Designing a nanobody against a Sphingomonadaceae DUF2793 protein

The surface this binder covers is mostly loop, rich in alanine and other nonpolar residues, with a few strand residues and charged side chains alongside. It belongs to a DUF2793 domain-containing protein from Sphingomonadaceae, and the sequence shown may be just one domain of it. The binder is a nanobody of 113 residues, numbered sequentially rather than by an antibody scheme. Every structure and binding change described here is computed, and none is measured.

Target: MPPKNVTSPAGFVPETAISFGERDTPATPVSAQSPLPVAQWMTAAIAAPLAGSTAASAVSAAFIPDLGRPIWISLSGNWIGTVTVRRSVDGGATRLPLTVAGAPWGVFTANAQEAVGEESVAGARWYVDVALTSGSVDYRMEQ

Starting binder: EVQLVESGGGVVQPGGSLRLSCVASRIDYILDVVAWYRQTPGNQRDWLATIELSGSTNYADSVKGRFTVSRDNAKNTVYLQMNSLRPEDTALYYCRDQEDKYWGQGTLVTVSS

Co-folded model of the target and the binder:
């Protein structure tokens, strides 16, 4: 169903006191001492996972993450080389490596399964940059 | 506001084929990275395939070899070719723009004998 516009017959939105409690019991007003009980519902990520395999140096297709969720990389296979996670916020034109306090991060020389970060910029693109000396690597990026 | 529009769903016998199409509601919105999903009642949407503007593709294992995603950039249209359809492929099929996260309304595919 499409959302409805908020309307106000009096031209303002009145302040509202909120209370809670079990049916047919005295209501508990919301306050600093009795905050509203809430629960977060966790759903699976919708972002399309990235999966690929290469026997040559290559940069993967883009992974476009959902915001605020850990991004996992998985590397498997029999390979020698370096896999670098890169991130772009300009549609893939500039792809920079990750760092922590200026030191390299998300750089792998062996099979791995690791959370490499989270994304807060809508439409940011993440890449798996594979530089192989030999062998073949299977990679996956997902949430 | 942009909405994606799927078409091409219908009823087909097992082993049959269908081709779905995905376009944007606004002619000036260029589809870049588009993914196909499907959903059965009571379940989350399952990712099926992704295609980039360049033509690069990625597929879920469950459909690899049977489904092919493609695009015609001159028509700003993305397609999902579904072959060797099985009753378990019965679902509502969606396309989604991955950058701006726009969805379509979905197109129903029913595979039954």

At the start, the binder's framework residues Y37, Q44, W47 and W103 lie along the target loop from A44 to P49. In the binding loops, or CDRs, V33 rests on target I64, while E52 and N58 hydrogen-bond to the target backbone at A62 and A51. Binder D32 and E99 form salt bridges with target R125, and binder R96 forms one with target D66. Each variant adds mutations to the reference, meaning the best design so far, and is compared with it.

1. What happens to binding when the binder carries L53R and S56M? It is predicted to improve. Both positions are in CDR2, and neither original residue has a steady hold on the target. R53 stays out of contact too, but M56 reaches target S60 and A61. Methionine's longer, nonpolar side chain plausibly covers surface that serine cannot, although the pairing leaves the credit unassigned. Both mutations enter the reference.

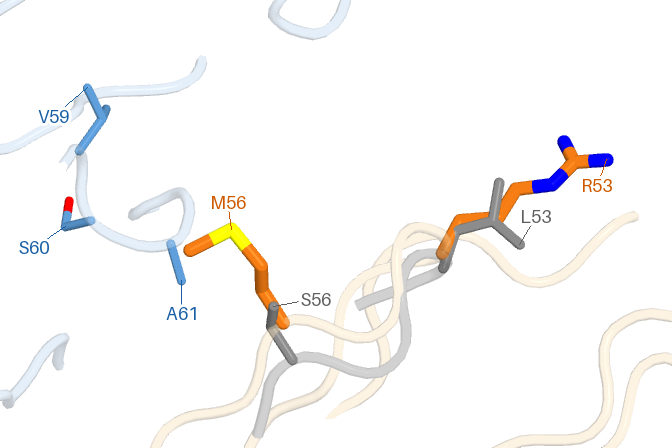
S56M and L53R near target V59, S60 and A61, with old side chains in gray, new ones in orange and target residues in blue. Only one of the repeated predictions is pictured each time, with dashes for its possible hydrogen bonds; only those that persist from model to model count as bonds in the text.

2. What would you expect E52W to do to the strength of binding, if anything? It is predicted to strengthen it greatly. In CDR2, the glutamate lies against target A61 and A62. Tryptophan lies against L50 and A61 and keeps the hydrogen bond to the A62 backbone. Its broad ring probably suits this nonpolar patch better than a charged group does. Elsewhere, binder Y37, Q44 and T50 gain contact with target I46, T43 and A48 respectively, while M56 leaves target S60 and N58 leaves target L50. E52W joins the reference.

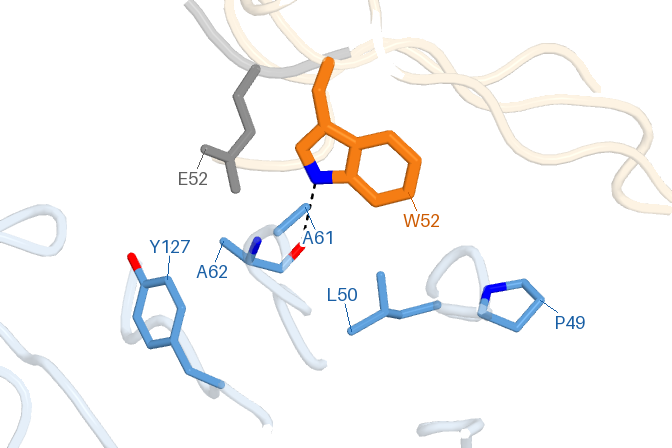
E52W among target P49, L50, A61, A62 and Y127.

3. Does binding rise after A35T and Q98N? No, it is predicted to fall sharply. A35 in CDR1 only grazes target A48, and Q98 in CDR3 rests on target I64. The variant cannot be placed reliably on the target, so its new contacts are unknown. A branched threonine may crowd the loop, or a shorter asparagine may fall short of I64. Neither mutation is kept.

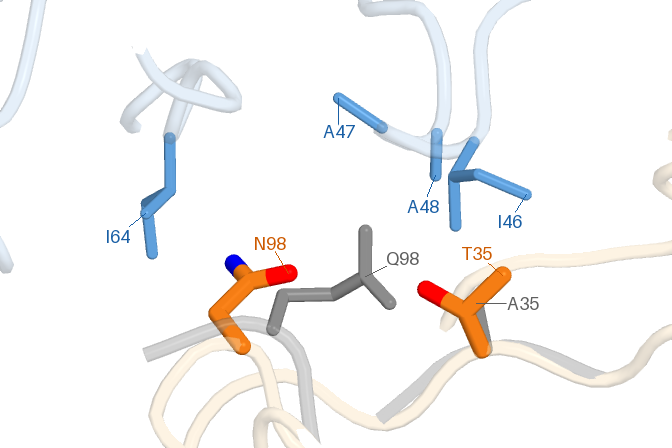
Q98N and A35T overlaid on the reference pose, with target I46, A47, A48 and I64.

4. How would you characterise the outcome of D32E with N58R? Predicted binding is severely impaired. The mutations alter two polar anchors: the salt bridge from D32 in CDR1 to target R125, and the hydrogen bond from N58 in CDR2 to the target A51 backbone. Both new side chains are longer, and no dependable arrangement of the complex emerges. This pair alone cannot show which matters more, and the reference stands.

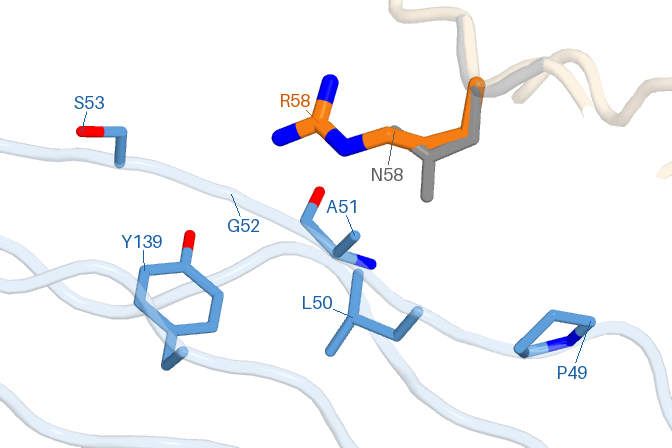
N58R overlaid on the reference pose, beside target P49, L50, A51 and G52.

5. After D32E alone, how well does this binder bind? Probably less well than before. Glutamate keeps the negative charge, yet the salt bridge to target R125 disappears and no steady contact replaces it. The extra methylene apparently puts the charge in the wrong place. The drop is milder than in variant 4, which suggests that N58R adds harm there. D32 stays.

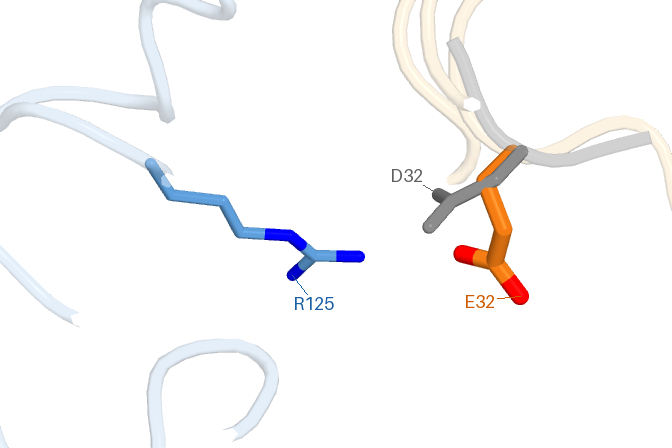
D32E and target R125.

6. Is the variant with D32S and M56L better, worse or tied? Worse, by prediction. Serine is short and uncharged, and it loses the link to target R125. Leucine at 56 only brushes target A61, where methionine sits firmly against it. Either loss could contribute, and both mutations are set aside.

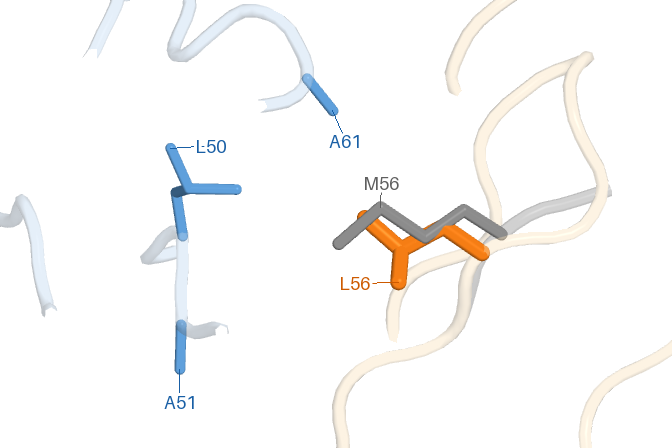
M56L near target L50, A51 and A61.

7. What happens to binding when the binder carries W52F? It is predicted to deteriorate badly, and the binder's position becomes uncertain. Phenylalanine is still aromatic, but it is smaller and has no ring NH. It may be unable to span target L50 and A61 or to preserve the hydrogen bond to the A62 backbone. The reference keeps W52.

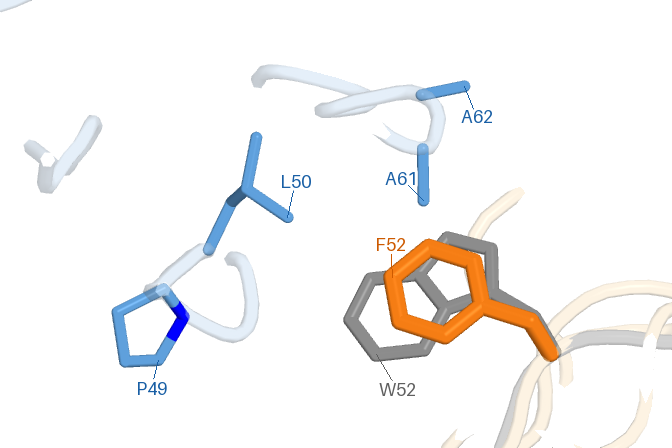
W52F overlaid on the reference pose, with target P49, L50, A61 and A62.

8. What would you expect A35M and K101N to do to binding? They are predicted to weaken it greatly, leaving no trustworthy model of the complex. Methionine adds bulk where alanine just meets target A48. Asparagine removes the long, positive CDR3 side chain that lies against the acidic target D66. As in variant 3, a larger residue at 35 accompanies a large loss, but again a second mutation clouds the cause. Neither is carried forward.

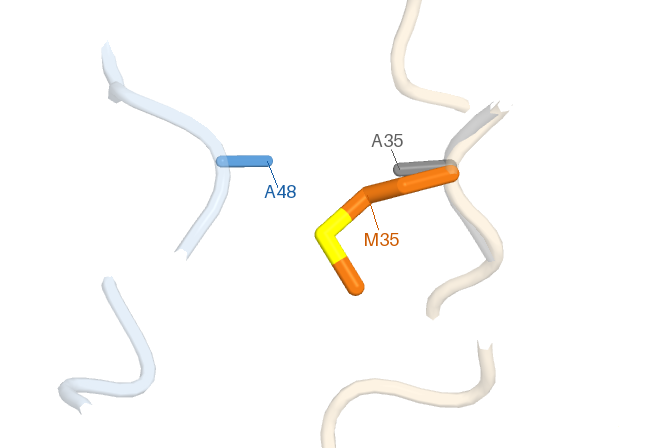
A35M overlaid on the reference pose, next to target A48.

9. Does binding rise after T50G? No, the prediction is a steep fall. T50 in CDR2 sits against target A48, and without its side chain the binder finds no convincing placement. Glycine may leave a gap at the interface, and its flexibility may also loosen the segment leading to W52. T50 is retained.

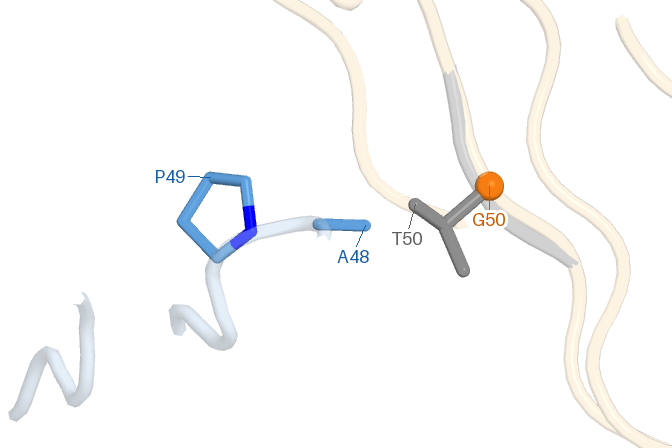
T50G overlaid on the reference pose, with target A48 and P49.

10. How would you characterise the outcome of D32N with E99N? Binding is predicted to be heavily impaired. Binder D32 and E99 both pair with target R125, and E99, in CDR3, also leans on target I64. Neutral amides can form hydrogen bonds but cannot balance the arginine's charge, which may explain why no reliable complex is found. Both acids stay.

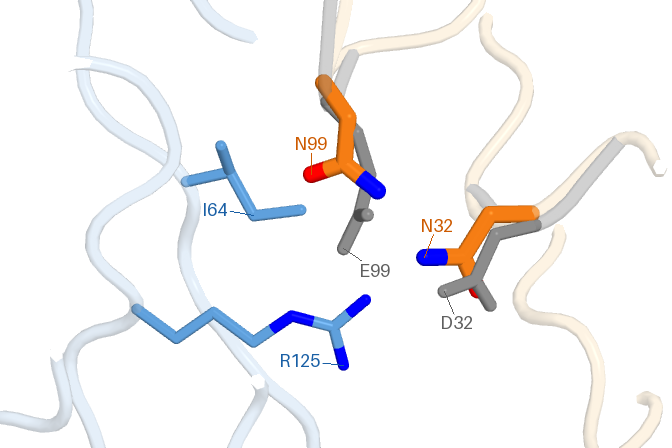
E99N and D32N overlaid on the reference pose, with target I64 and R125.

11. After W52L, how well does this binder bind? Probably far less well, with no clear placement on the target. Leucine is nonpolar, like target L50 and A61, but it lacks tryptophan's broad face and cannot hydrogen-bond through its side chain. Nonpolar character alone seems insufficient here, and the mutation is dropped.

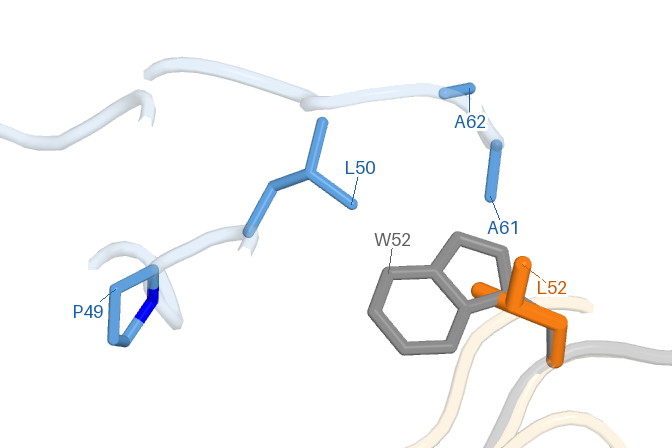
W52L overlaid on the reference pose, with target P49, L50, A61 and A62.

12. Is the variant with D32H and N58D better, worse or tied? It is predicted to be far worse, and its position on the target is unresolved. Histidine removes the negative charge facing target R125. Aspartate matches asparagine in size but cannot donate a hydrogen bond, which could matter at the target A51 backbone. The two effects cannot be separated, and the reference is unchanged.

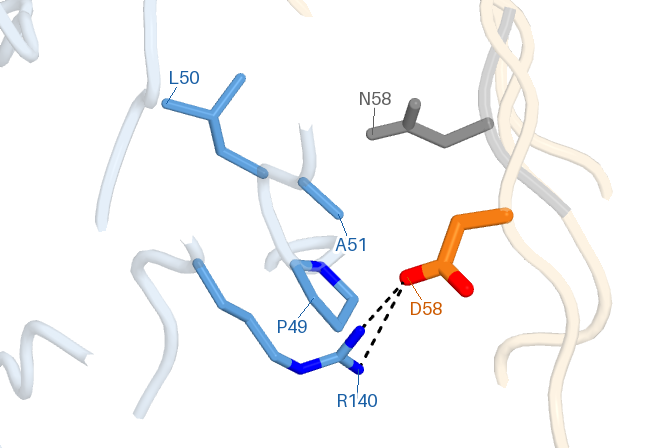
N58D near target P49, L50, A51 and R140.

13. What happens to binding when the binder carries W52I? It is predicted to deteriorate sharply, again without a dependable complex. Isoleucine is compact and branched, a poor shape for bridging target L50 and A61. Phenylalanine, leucine and isoleucine all lack a polar group, whereas tryptophan and the original glutamate both have one and both bond to the target A62 backbone. The position may therefore reward hydrogen bonding as well as breadth. W52 stays.

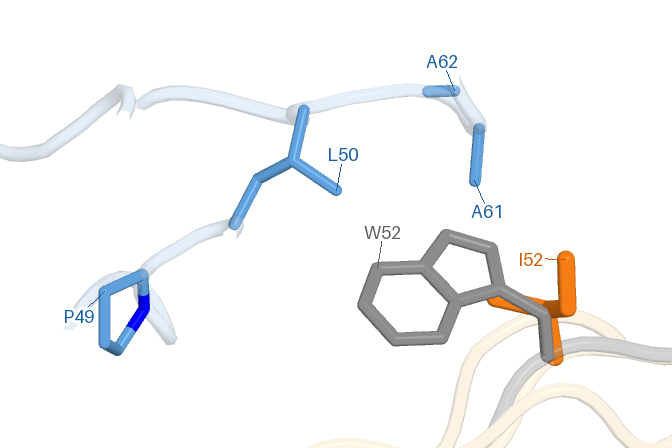
W52I overlaid on the reference pose, with target P49, L50, A61 and A62.

14. What would you expect N58Q to do to binding? Probably weaken it. Glutamine still rests on target A51 and bonds to its backbone, so the local contacts do not explain the loss. However, binder T50 loses its contact with target A48, which hints that the longer side chain nudges CDR2 out of place. N58 is kept.

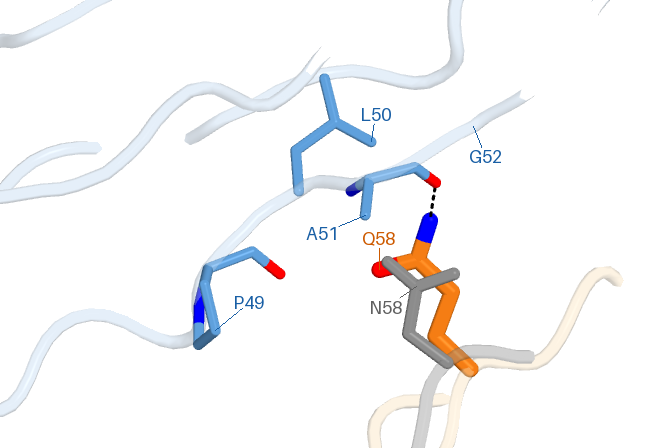
N58Q beside target P49, L50, A51 and G52.

15. Does binding rise after V33I and T50A? No, it is predicted to fall. In CDR1, isoleucine keeps valine's contact with target I64 and also reaches A62. Alanine at 50, though, only skims target A48. Binder N58 also leaves target A51 and bonds to the P49 backbone instead. The loss echoes T50G, but V33I could share responsibility, and neither mutation is adopted.

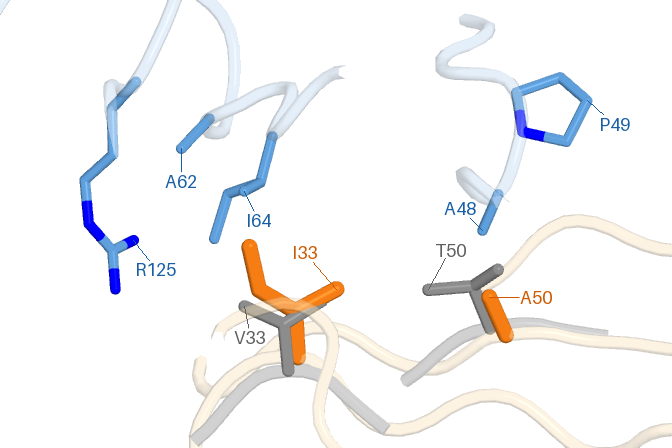
V33I and T50A with target A48, P49, A62, I64 and R125.

16. How would you characterise the outcome of D32M? Predicted binding is greatly impaired. Methionine has no charge to offer target R125 and makes no lasting contact in place of the salt bridge. Glutamate also loses that bridge but costs less, perhaps because it still leaves negative charge nearby. D32 remains.

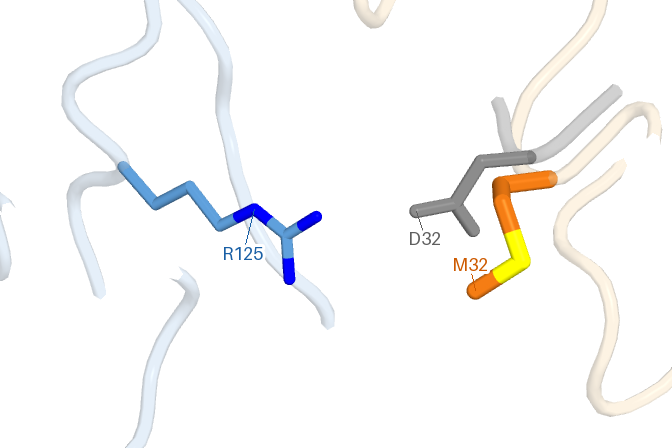
D32M and target R125.

17. After N58R alone, how well does this binder bind? Probably far less well than before, with no reliable placement. A long, charged arginine likely cannot reproduce asparagine's close fit against target A51 and its backbone. This mutation is thus enough by itself to give a large predicted loss like that of variant 4, and it is discarded.

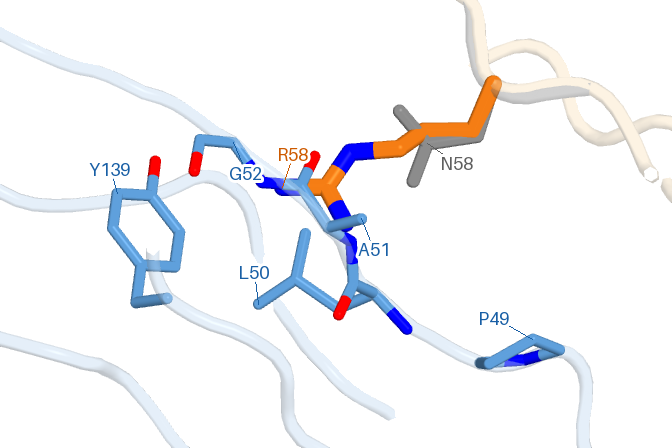
N58R overlaid on the reference pose, with target P49, L50, A51, G52 and Y139.

18. Is the variant with N58D and E99D better, worse or tied? Far worse, by prediction, and the complex is again too uncertain to read. Aspartate at 58 brings a charge to the contact with target A51. At 99 it keeps the charge but shortens the reach toward target R125 and I64. N58D appears only in pairs, so its own cost is unknown. The reference holds.

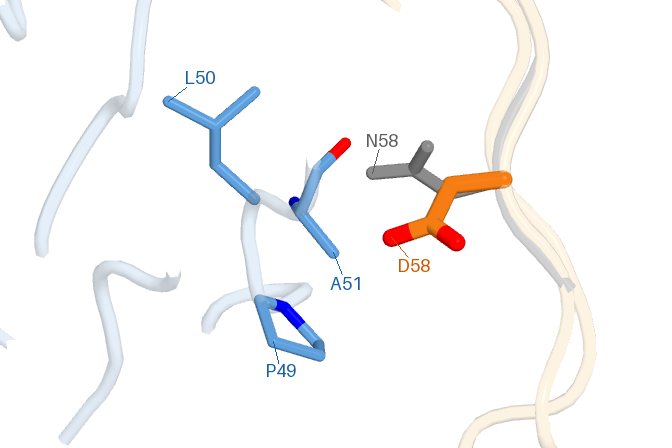
N58D overlaid on the reference pose, beside target P49, L50 and A51.

The best design overall is variant 2, which carries E52W, L53R and S56M, all in CDR2. It is predicted to bind far better than the start, and its interface is modelled with confidence.

Final binder: EVQLVESGGGVVQPGGSLRLSCVASRIDYILDVVAWYRQTPGNQRDWLATIWRSGMTNYADSVKGRFTVSRDNAKNTVYLQMNSLRPEDTALYYCRDQEDKYWGQGTLVTVSS

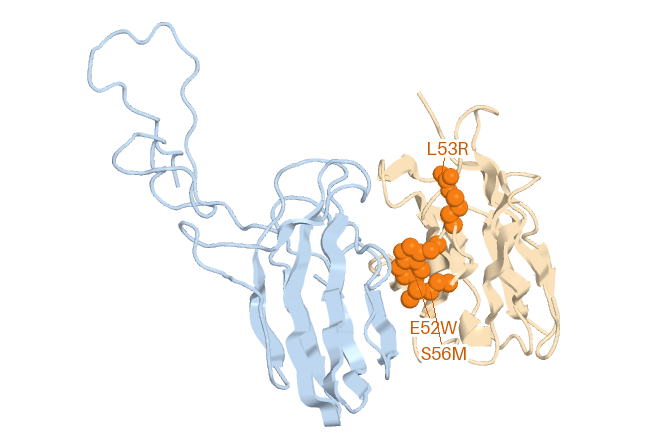
The whole final complex, with the target in pale blue, the binder in pale orange and the side chains that differ from the start as orange spheres.

For this target, the predictions favor a binder that covers nonpolar surface while placing polar groups precisely. The clearest preference is tryptophan at binder position 52, spanning target L50 and A61 and bonding to the A62 backbone. Around it, they favor threonine at 50 against target A48 and a short, neutral asparagine at 58 against target A51. Methionine at 56 covers target A61, though its benefit is never isolated, and R53 has no steady contact.

Facing target R125, the predictions favor aspartate at binder position 32, where both length and charge seem to count. Binder E99 shares that arginine and joins V33 and Q98 on target I64, while R96 and K101 meet target D66. The framework residues Y37, Q44, W47 and W103 hold the target loop from T43 to P49. These supporting positions are either unchanged throughout or mutated only in pairs, so their individual needs are less certain.

The changes to avoid, on these predictions, are smaller nonpolar residues at binder position 52, longer side chains at 58, glycine at 50 and the replacement of D32, even by glutamate. Enlarging A35, trimming T50 to alanine and altering E99 also look unfavorable, on the weaker evidence of paired mutations.